# Mutating a minibinder against a mycobacterial Fur family regulator

The target is a Fur family transcriptional regulator from Mycobacteriaceae, possibly a single domain of it.

Target sequence: MNAKQLRDQLLEVLTGASEPMSTTQARQAVTECCRRRGLPVVAEEVYHALVILARRGVVHRAADQPRRSAHWELTRRHVRRPAAG

Starting minibinder, 94 residues: EEESEEGEEFENRTLELGVENGDEDEKFYAFLNYIYLVEKGDKKSLKKAKEFIKKNKKFVKKRVKELEERLKKHPNIPNASDLNKEIKIIKKLL

This is the structural model for those sequences.
Amino acid sequence: MNAKQLRDQLLEVLTGASEPMSTTQARQAVTECCRRRGLPVVAEEVYHALVILARRGVVHRAADQPRRSAHWELTRRHVRRPAAG
Amino acid sequence: EEESEEGEEFENRTLELGVENGDEDEKFYAFLNYIYLVEKGDKKSLKKAKEFIKKNKKFVKKRVKELEERLKKHPNIPNASDLNKEIKIIKKLL
Repeated sequence: MNAKQLRDQLLEVLTGASEPMSTTQARQAVTECCRRRGLPVVAEEVYHALVILARRGVVHRAADQPRRSAHWELTRRHVRRPAAG
Repeated sequence: EEESEEGEEFENRTLELGVENGDEDEKFYAFLNYIYLVEKGDKKSLKKAKEFIKKNKKFVKKRVKELEERLKKHPNIPNASDLNKEIKIIKKLL
């Protein structure tokens, strides 16, 4: 799985989630979806992909709480835009 | 008028919170993202990365060795090339 495929898979997972997901929960969900392809997914790459999506304004870190791992959710106002091309 | 300015601010806040408030795993992941930005030429991230290394030298050395070993065991993980480039940058700063 390449970086773009990982980002697309993370968006799909977050779209299906009813609550913000931790990085660990997102990794586990993507690993489940990617099991059929046999490709490993590491937490470092998942976190990096989420940061890129945040830079693009598609996801954001959910409400800040000290001493808690990051939780992520879709930024609603950007979810409805079609992809270019 | 681009999203890049808002996106850059959002990314900076995410990484700052990860380094300051995250658990050990998130602290390292956020640090790696500063290293990614250093590779892209971001001078502010270079300062942040050097500060992190100075305060957490043993931790960084340990986690980099563990990451190197994982990359050797699993050469087909996504973005292995990018992670290797980041490791090279970290070693220059150590």

The site centres on a target helix bearing Glu44, Glu45, Tyr47, His48, Val51 and Arg55. Around it lie the target's N-terminus, Thr23 and Thr24, the Pro40 loop, strand residue Arg61 and the loop from Pro66 to Ala70.

All structures and effects of mutations are inferred from computational predictions, not measured. Each binder mutant is made from, and compared with, the best design so far, called the parent sequence.

## Glutamate 11 to tyrosine and glutamate 26 to aspartate

In binder helix 1, Glu11 forms a salt bridge with target Arg55. In helix 2, Glu26 pairs with target Arg61 and hydrogen-bonds to Tyr47 and the Ala70 backbone. The mutant is expected to reduce affinity and is dropped. It has no reliable pose, so neither mutation can be singled out.

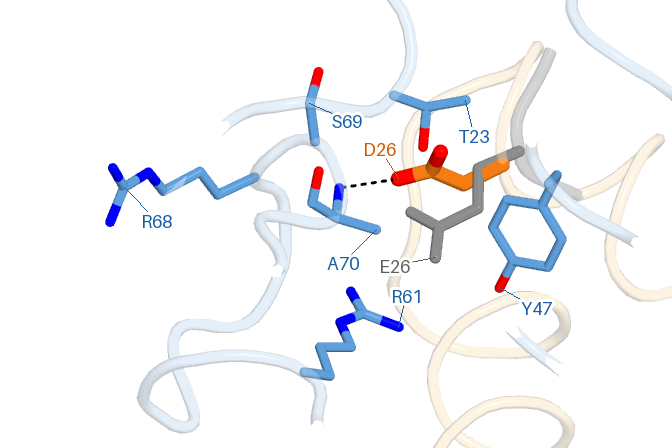
Glutamate 26 to aspartate, with the old side chain gray, the new one orange, and target residues including Tyr47, Arg61 and Ala70 blue. Dashes in these pictures mark polar contacts in a single prediction; the text follows the consensus of the predictions, so the two can differ.

## Tyrosine 29 to glycine and tyrosine 36 to threonine

Both tyrosines sit in binder helix 2, Tyr29 against target Ala43, Glu44 and Tyr47, and Tyr36 against target His48. The modelled interface improves, and both mutations are kept.

Gly29 only grazes target Tyr47, and Thr36 has no steady partner. The binder shifts, bringing its Thr14 and Leu15 to target Tyr47 while giving up their contacts with target Trp72 and Val51. Removing bulk may let the helices settle around Tyr47.

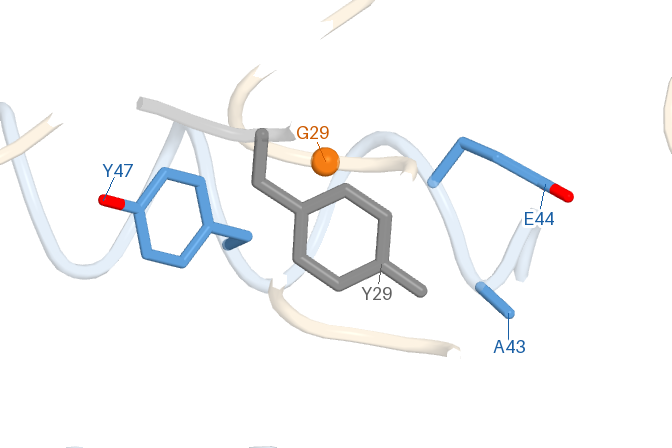
Tyrosine 29 to glycine, beside target Ala43, Glu44 and Tyr47.

## Glutamate 11 to isoleucine and glutamate 26 to aspartate

Binder Glu11 still pairs with target Arg55, while Glu26 now rests against target Thr23, Tyr47 and Ser69 and bonds to the Ala70 backbone. Predicted affinity falls sharply, and the parent sequence stands. The mutant cannot be placed with confidence. Aspartate may be too short to reach that backbone, though this pair does not isolate it.

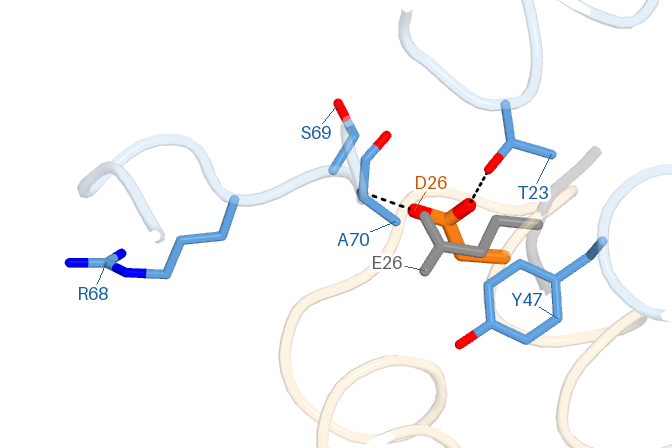
Glutamate 26 to aspartate, near target Thr23, Tyr47 and Ala70.

## Phenylalanine 28 to isoleucine and proline 78 to glycine

Phe28 in binder helix 2 lies against target Glu44, and Pro78, in a binder loop, meets target Met1 and Asn2. The modelled interface deteriorates greatly, so neither mutation is kept. No dependable pose emerges; lost aromatic packing or a more flexible loop could be responsible.

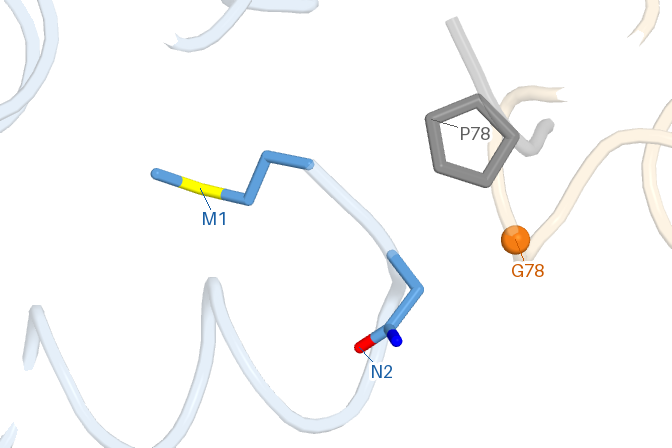
Proline 78 to glycine, with target Met1 and Asn2.

## Leucine 83 to methionine

Leu83, in binder helix 5, touches target Val42 and Glu45. This mutation is expected to reduce affinity and is set aside. Methionine keeps only the Glu45 contact, apparently giving up hydrophobic packing with nothing in return.

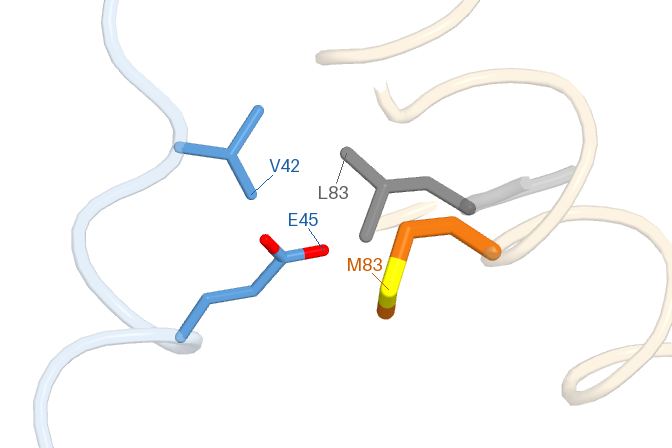
Leucine 83 to methionine, with target Val42 and Glu45.

## Leucine 17 to glutamine and glycine 29 to phenylalanine

Leu17 in binder helix 1 rests on target Pro66, and Gly29 skims target Tyr47. A large predicted loss of affinity rules the pair out.

Gln17 meets target Arg61, and Phe29 covers target Ala43, Glu44 and Tyr47 as the original tyrosine does. Binder Thr14 and Leu15 lose their hold on target Tyr47, suggesting that the ring keeps helix 1 away.

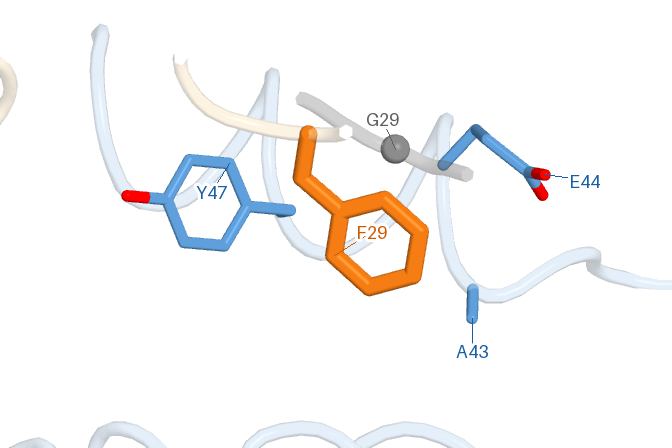
Glycine 29 to phenylalanine, beside target Ala43, Glu44 and Tyr47.

## Isoleucine 77 to serine

Binder loop residue Ile77 lies on target Pro40 and Val42. With serine, the modelled interface deteriorates severely, so isoleucine stays. The pose is uncertain, but a small polar side chain probably suits this nonpolar patch poorly.

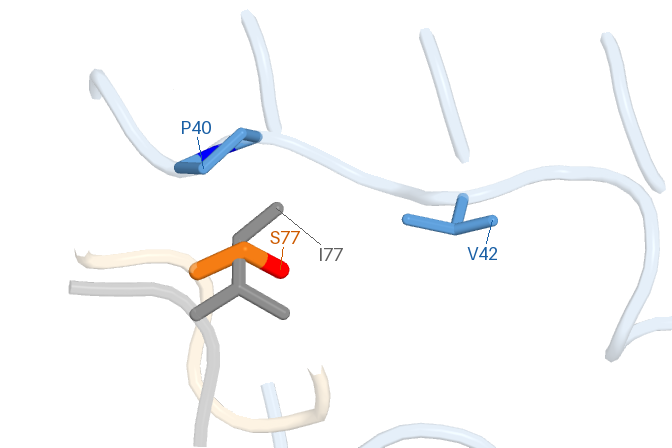
Isoleucine 77 to serine, with target Pro40 and Val42.

## Asparagine 33 to tryptophan and leucine 83 to arginine

Asn33 in binder helix 2 hydrogen-bonds to target His48, and Leu83 touches target Val42 and Glu45. The mutant is expected to enhance affinity greatly and becomes the parent sequence.

Trp33 spreads over target Tyr47, His48 and Val51, while Arg83 forms a salt bridge with target Glu45. Binder Asp23 and Asp25 also gain contacts around target Thr23 and Thr24. Both the broad ring and the complementary charge plausibly help, but their shares cannot be separated.

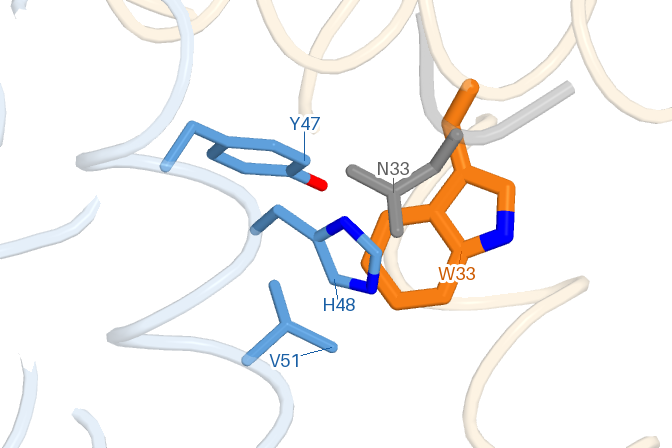
Asparagine 33 to tryptophan, with target Tyr47, His48 and Val51.

## Aspartate 23 to tyrosine and glutamate 26 to lysine

Binder loop residue Asp23 hydrogen-bonds to target Ser22, Thr23 and Thr24. Binder Glu26 pairs with target Arg61 and bonds to the Ala70 backbone. The modelled interface deteriorates markedly, and the mutant is discarded. No trustworthy pose results. Tyrosine probably cannot reproduce aspartate's compact bonding, and lysine would bring a positive charge toward the arginine.

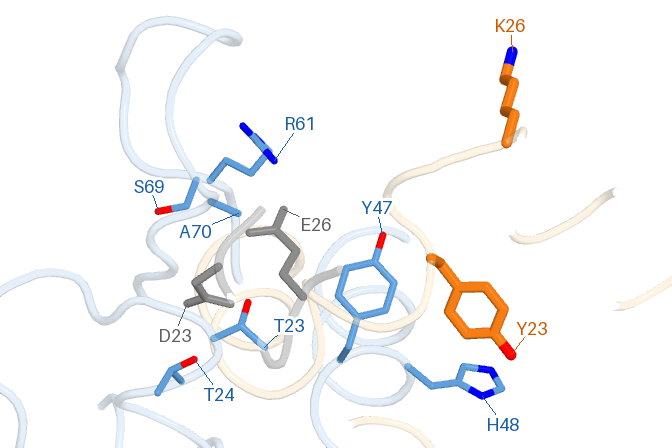
Aspartate 23 to tyrosine and glutamate 26 to lysine, laid onto the parent's pose near target Thr23, Thr24, Tyr47 and Arg61.

## Threonine 14 to glutamate and glycine 29 to alanine

Binder Thr14 touches target Val51 and bonds through its backbone to target Tyr47, which Gly29 brushes. Affinity is expected to fall, so the parent sequence is retained.

Glu14 adds a salt bridge to target Arg61, and Ala29 meets target Glu44 and Tyr47. However, binder Asp23 and Asp25 lose contacts around target Thr23 and Thr24, which may outweigh those gains.

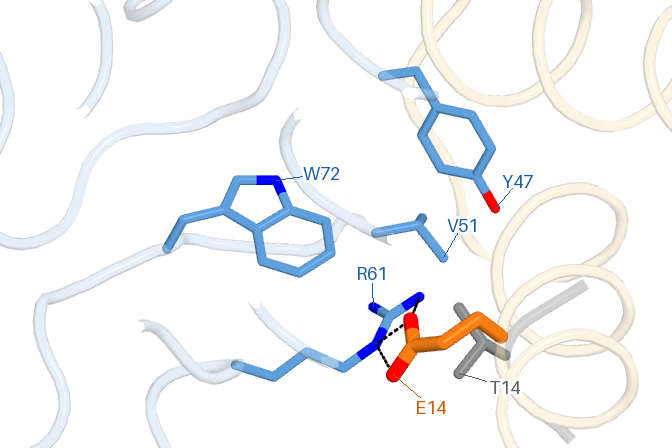
Threonine 14 to glutamate, with target Tyr47, Val51, Arg61 and Trp72.

## Leucine 17 to glutamate and tryptophan 33 to tyrosine

Binder Leu17 lies against target Arg61 and Pro66, and Trp33 covers target Tyr47, His48 and Val51. Together the mutations are expected to reduce affinity steeply, and both are rejected.

Glu17 hardly reaches target Arg61, Tyr33 retains only target His48, and binder Glu26 loses its salt bridge. Reduced nonpolar packing at either mutated position could explain the decline.

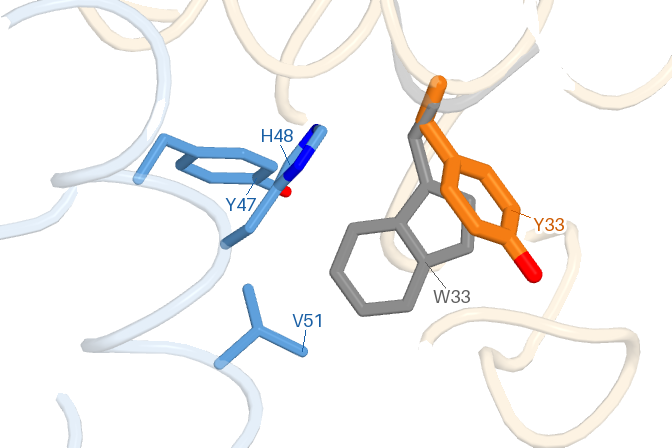
Tryptophan 33 to tyrosine, with target Tyr47, His48 and Val51.

## Asparagine 79 to phenylalanine

Asn79, in a binder loop, hydrogen-bonds to target Glu45. The modelled interface deteriorates greatly, and asparagine is retained.

Phe79 reaches target Ala3, Glu45, His48, Ala49 and Ile52, but the pose shifts. Binder Phe10, Leu15 and Asn21 lose contacts with target Arg55, Tyr47 and Ser69, respectively. The ring seems to gain local packing at the expense of helix 1.

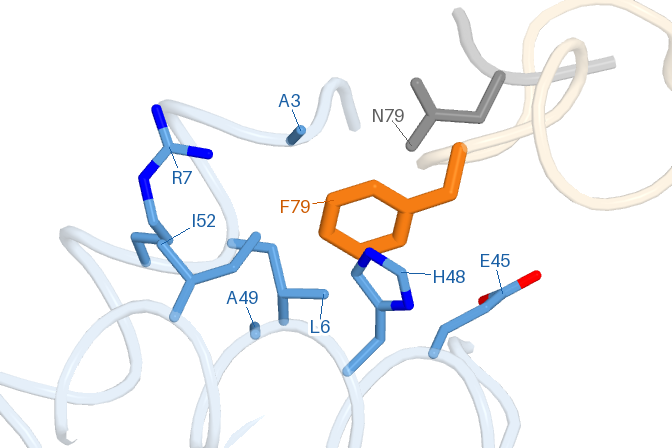
Asparagine 79 to phenylalanine, with the old binder laid onto the new pose near target Ala3, Glu45, His48 and Ile52.

## Glutamate 11 to isoleucine

Binder Glu11 makes a salt bridge with target Arg55. Replacing it is expected to enhance affinity, and Ile11 enters the parent sequence.

Isoleucine lies against the same arginine, perhaps using the nonpolar stretch of its side chain. This points to Asp26 as the likelier liability in the earlier pairing with Ile11, although the parent sequence differs.

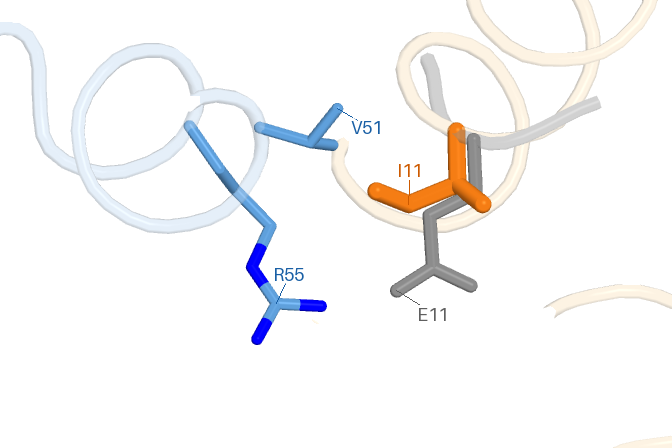
Glutamate 11 to isoleucine, with target Val51 and Arg55.

## Asparagine 21 to glutamine and alanine 30 to valine

Asn21 in binder helix 1 touches target Arg67 and Arg68 and bonds to the backbones of Pro66 and Ser69. Ala30 in helix 2 touches target Tyr47. Predicted affinity drops substantially, and neither mutation is adopted.

Val30 keeps its tyrosine contact, but Gln21 merely brushes target Ser69 and Ala70. The longer amide probably fits this loop poorly, though valine's bulk may also contribute.

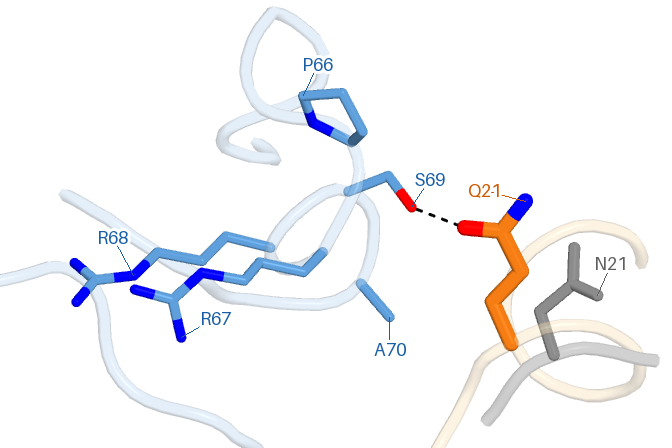
Asparagine 21 to glutamine, beside the target loop from Pro66 to Ala70.

## Leucine 32 to phenylalanine and arginine 70 to isoleucine

Leu32 in binder helix 2 touches target Glu44, with which Arg70 in binder helix 4 forms a salt bridge. The modelled interface is essentially unchanged in quality, and the parent sequence stays.

Phe32 adds contact with target His48, while Ile70 only skirts target Pro40, Val41 and Val42. Extra packing may offset the lost charge pair.

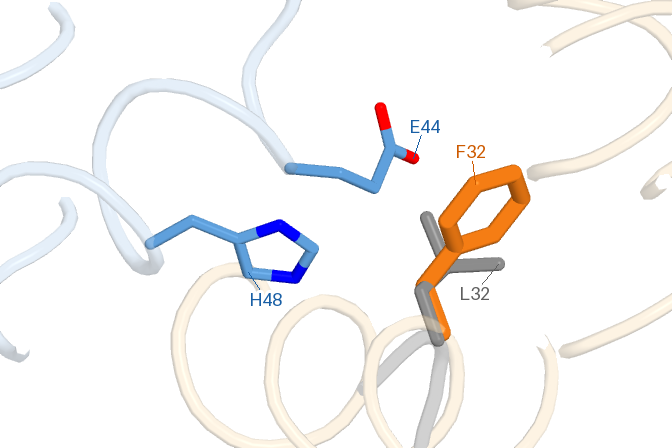
Leucine 32 to phenylalanine, with target Glu44 and His48.

## Asparagine 79 to phenylalanine, with Ile11 present

In this parent sequence, binder Asn79 has only a faint contact with target Glu45. The mutation is expected to reduce affinity strongly and is not kept.

Phe79 finds the same patch as before, and the pose moves again: binder Phe10 leaves target Arg55 for His60 and Arg61. Since asparagine has little contact to lose, this displacement is the likelier cause.

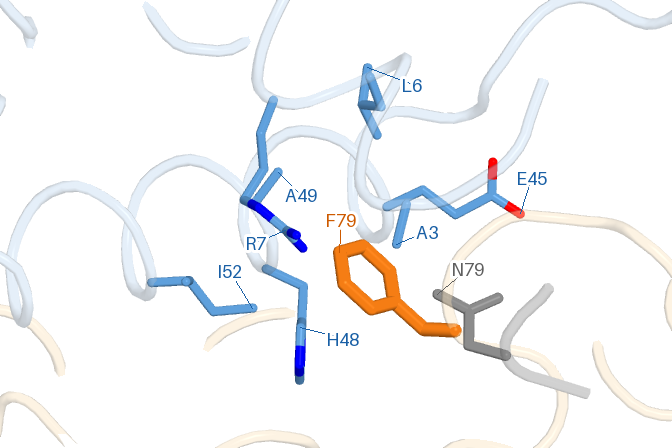
Asparagine 79 to phenylalanine near target Ala3, Glu45, His48 and Ile52, with the old binder superimposed on the new pose.

## Glutamate 26 to serine

Binder Glu26 touches target Thr23 and Tyr47, pairs with Arg61 and bonds to the Ala70 backbone. The modelled interface deteriorates, so glutamate remains.

Ser26 hydrogen-bonds to target Thr23 and still touches Tyr47, but reaches neither Arg61 nor Ala70. Alongside the aspartate and lysine mutants, this suggests that both length and negative charge matter.

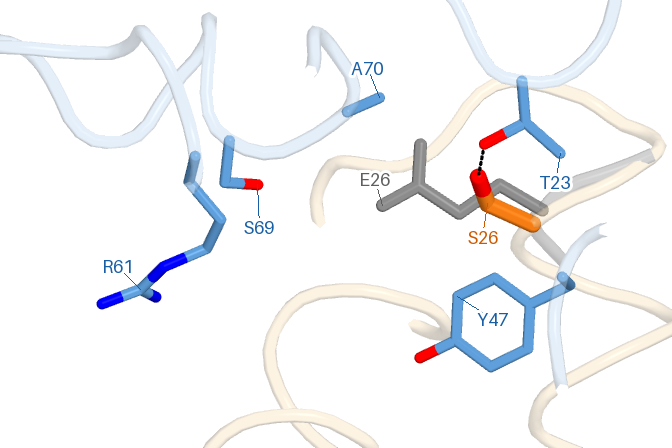
Glutamate 26 to serine, with target Thr23, Tyr47, Arg61 and Ala70.

## Glycine 29 to isoleucine

Binder Gly29 makes only glancing contact with target Tyr47. A large reduction in affinity is predicted, and glycine is kept. The mutant has no reliable pose. A branched side chain probably obstructs close approach, consistent with the designs carrying tyrosine, phenylalanine or alanine here.

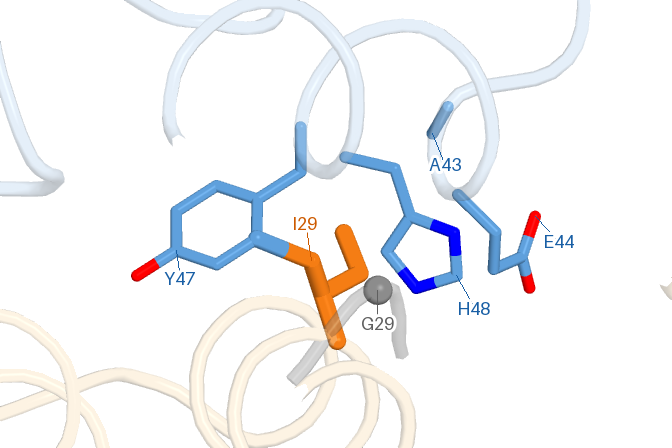
Glycine 29 to isoleucine, beside target Ala43, Glu44, Tyr47 and His48.

## The final design and what the target wants

The best design carries Ile11, Gly29, Trp33, Thr36 and Arg83. Its interface is confidently predicted, and its expected affinity is far above that of the starting sequence.

Final sequence: EEESEEGEEFINRTLELGVENGDEDEKFGAFLWYITLVEKGDKKSLKKAKEFIKKNKKFVKKRVKELEERLKKHPNIPNASDRNKEIKIIKKLL

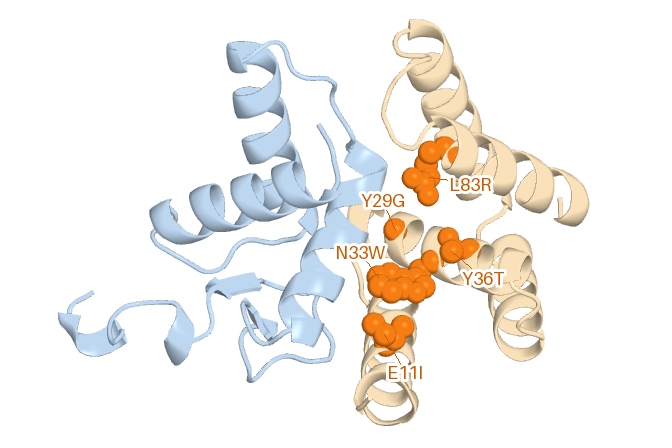
The final complex, with the target pale blue, the binder pale orange and side chains that differ from the start as orange spheres.

The predictions favor a binder that sits close to the target's central helix. Glycine at binder position 29 appears to leave room for Thr14, Leu15 and Ala30 to meet target Tyr47. Nonpolar packing is favored nearby: isoleucine at 11 joins Phe10 against target Arg55, and tryptophan at 33, introduced together with Arg83, covers target His48 and Val51.

Around this core, the predictions favor polar side chains of matching reach and charge. These are glutamate at 26 for target Arg61 and Ala70, asparagine at 21 for the target's Pro66 loop, and aspartate at 23 for target Thr23 and Thr24. Binder Arg70 and Arg83 complement target Glu44 and Glu45, although Arg70 appears replaceable when Phe32 is present.

The predictions disfavor bulk at binder position 29, shorter or positive side chains at 26, and phenylalanine at 79, whose added contacts come with a displaced binder. Serine at 77 is also disfavored, even though Ile77 is not among the final contacts.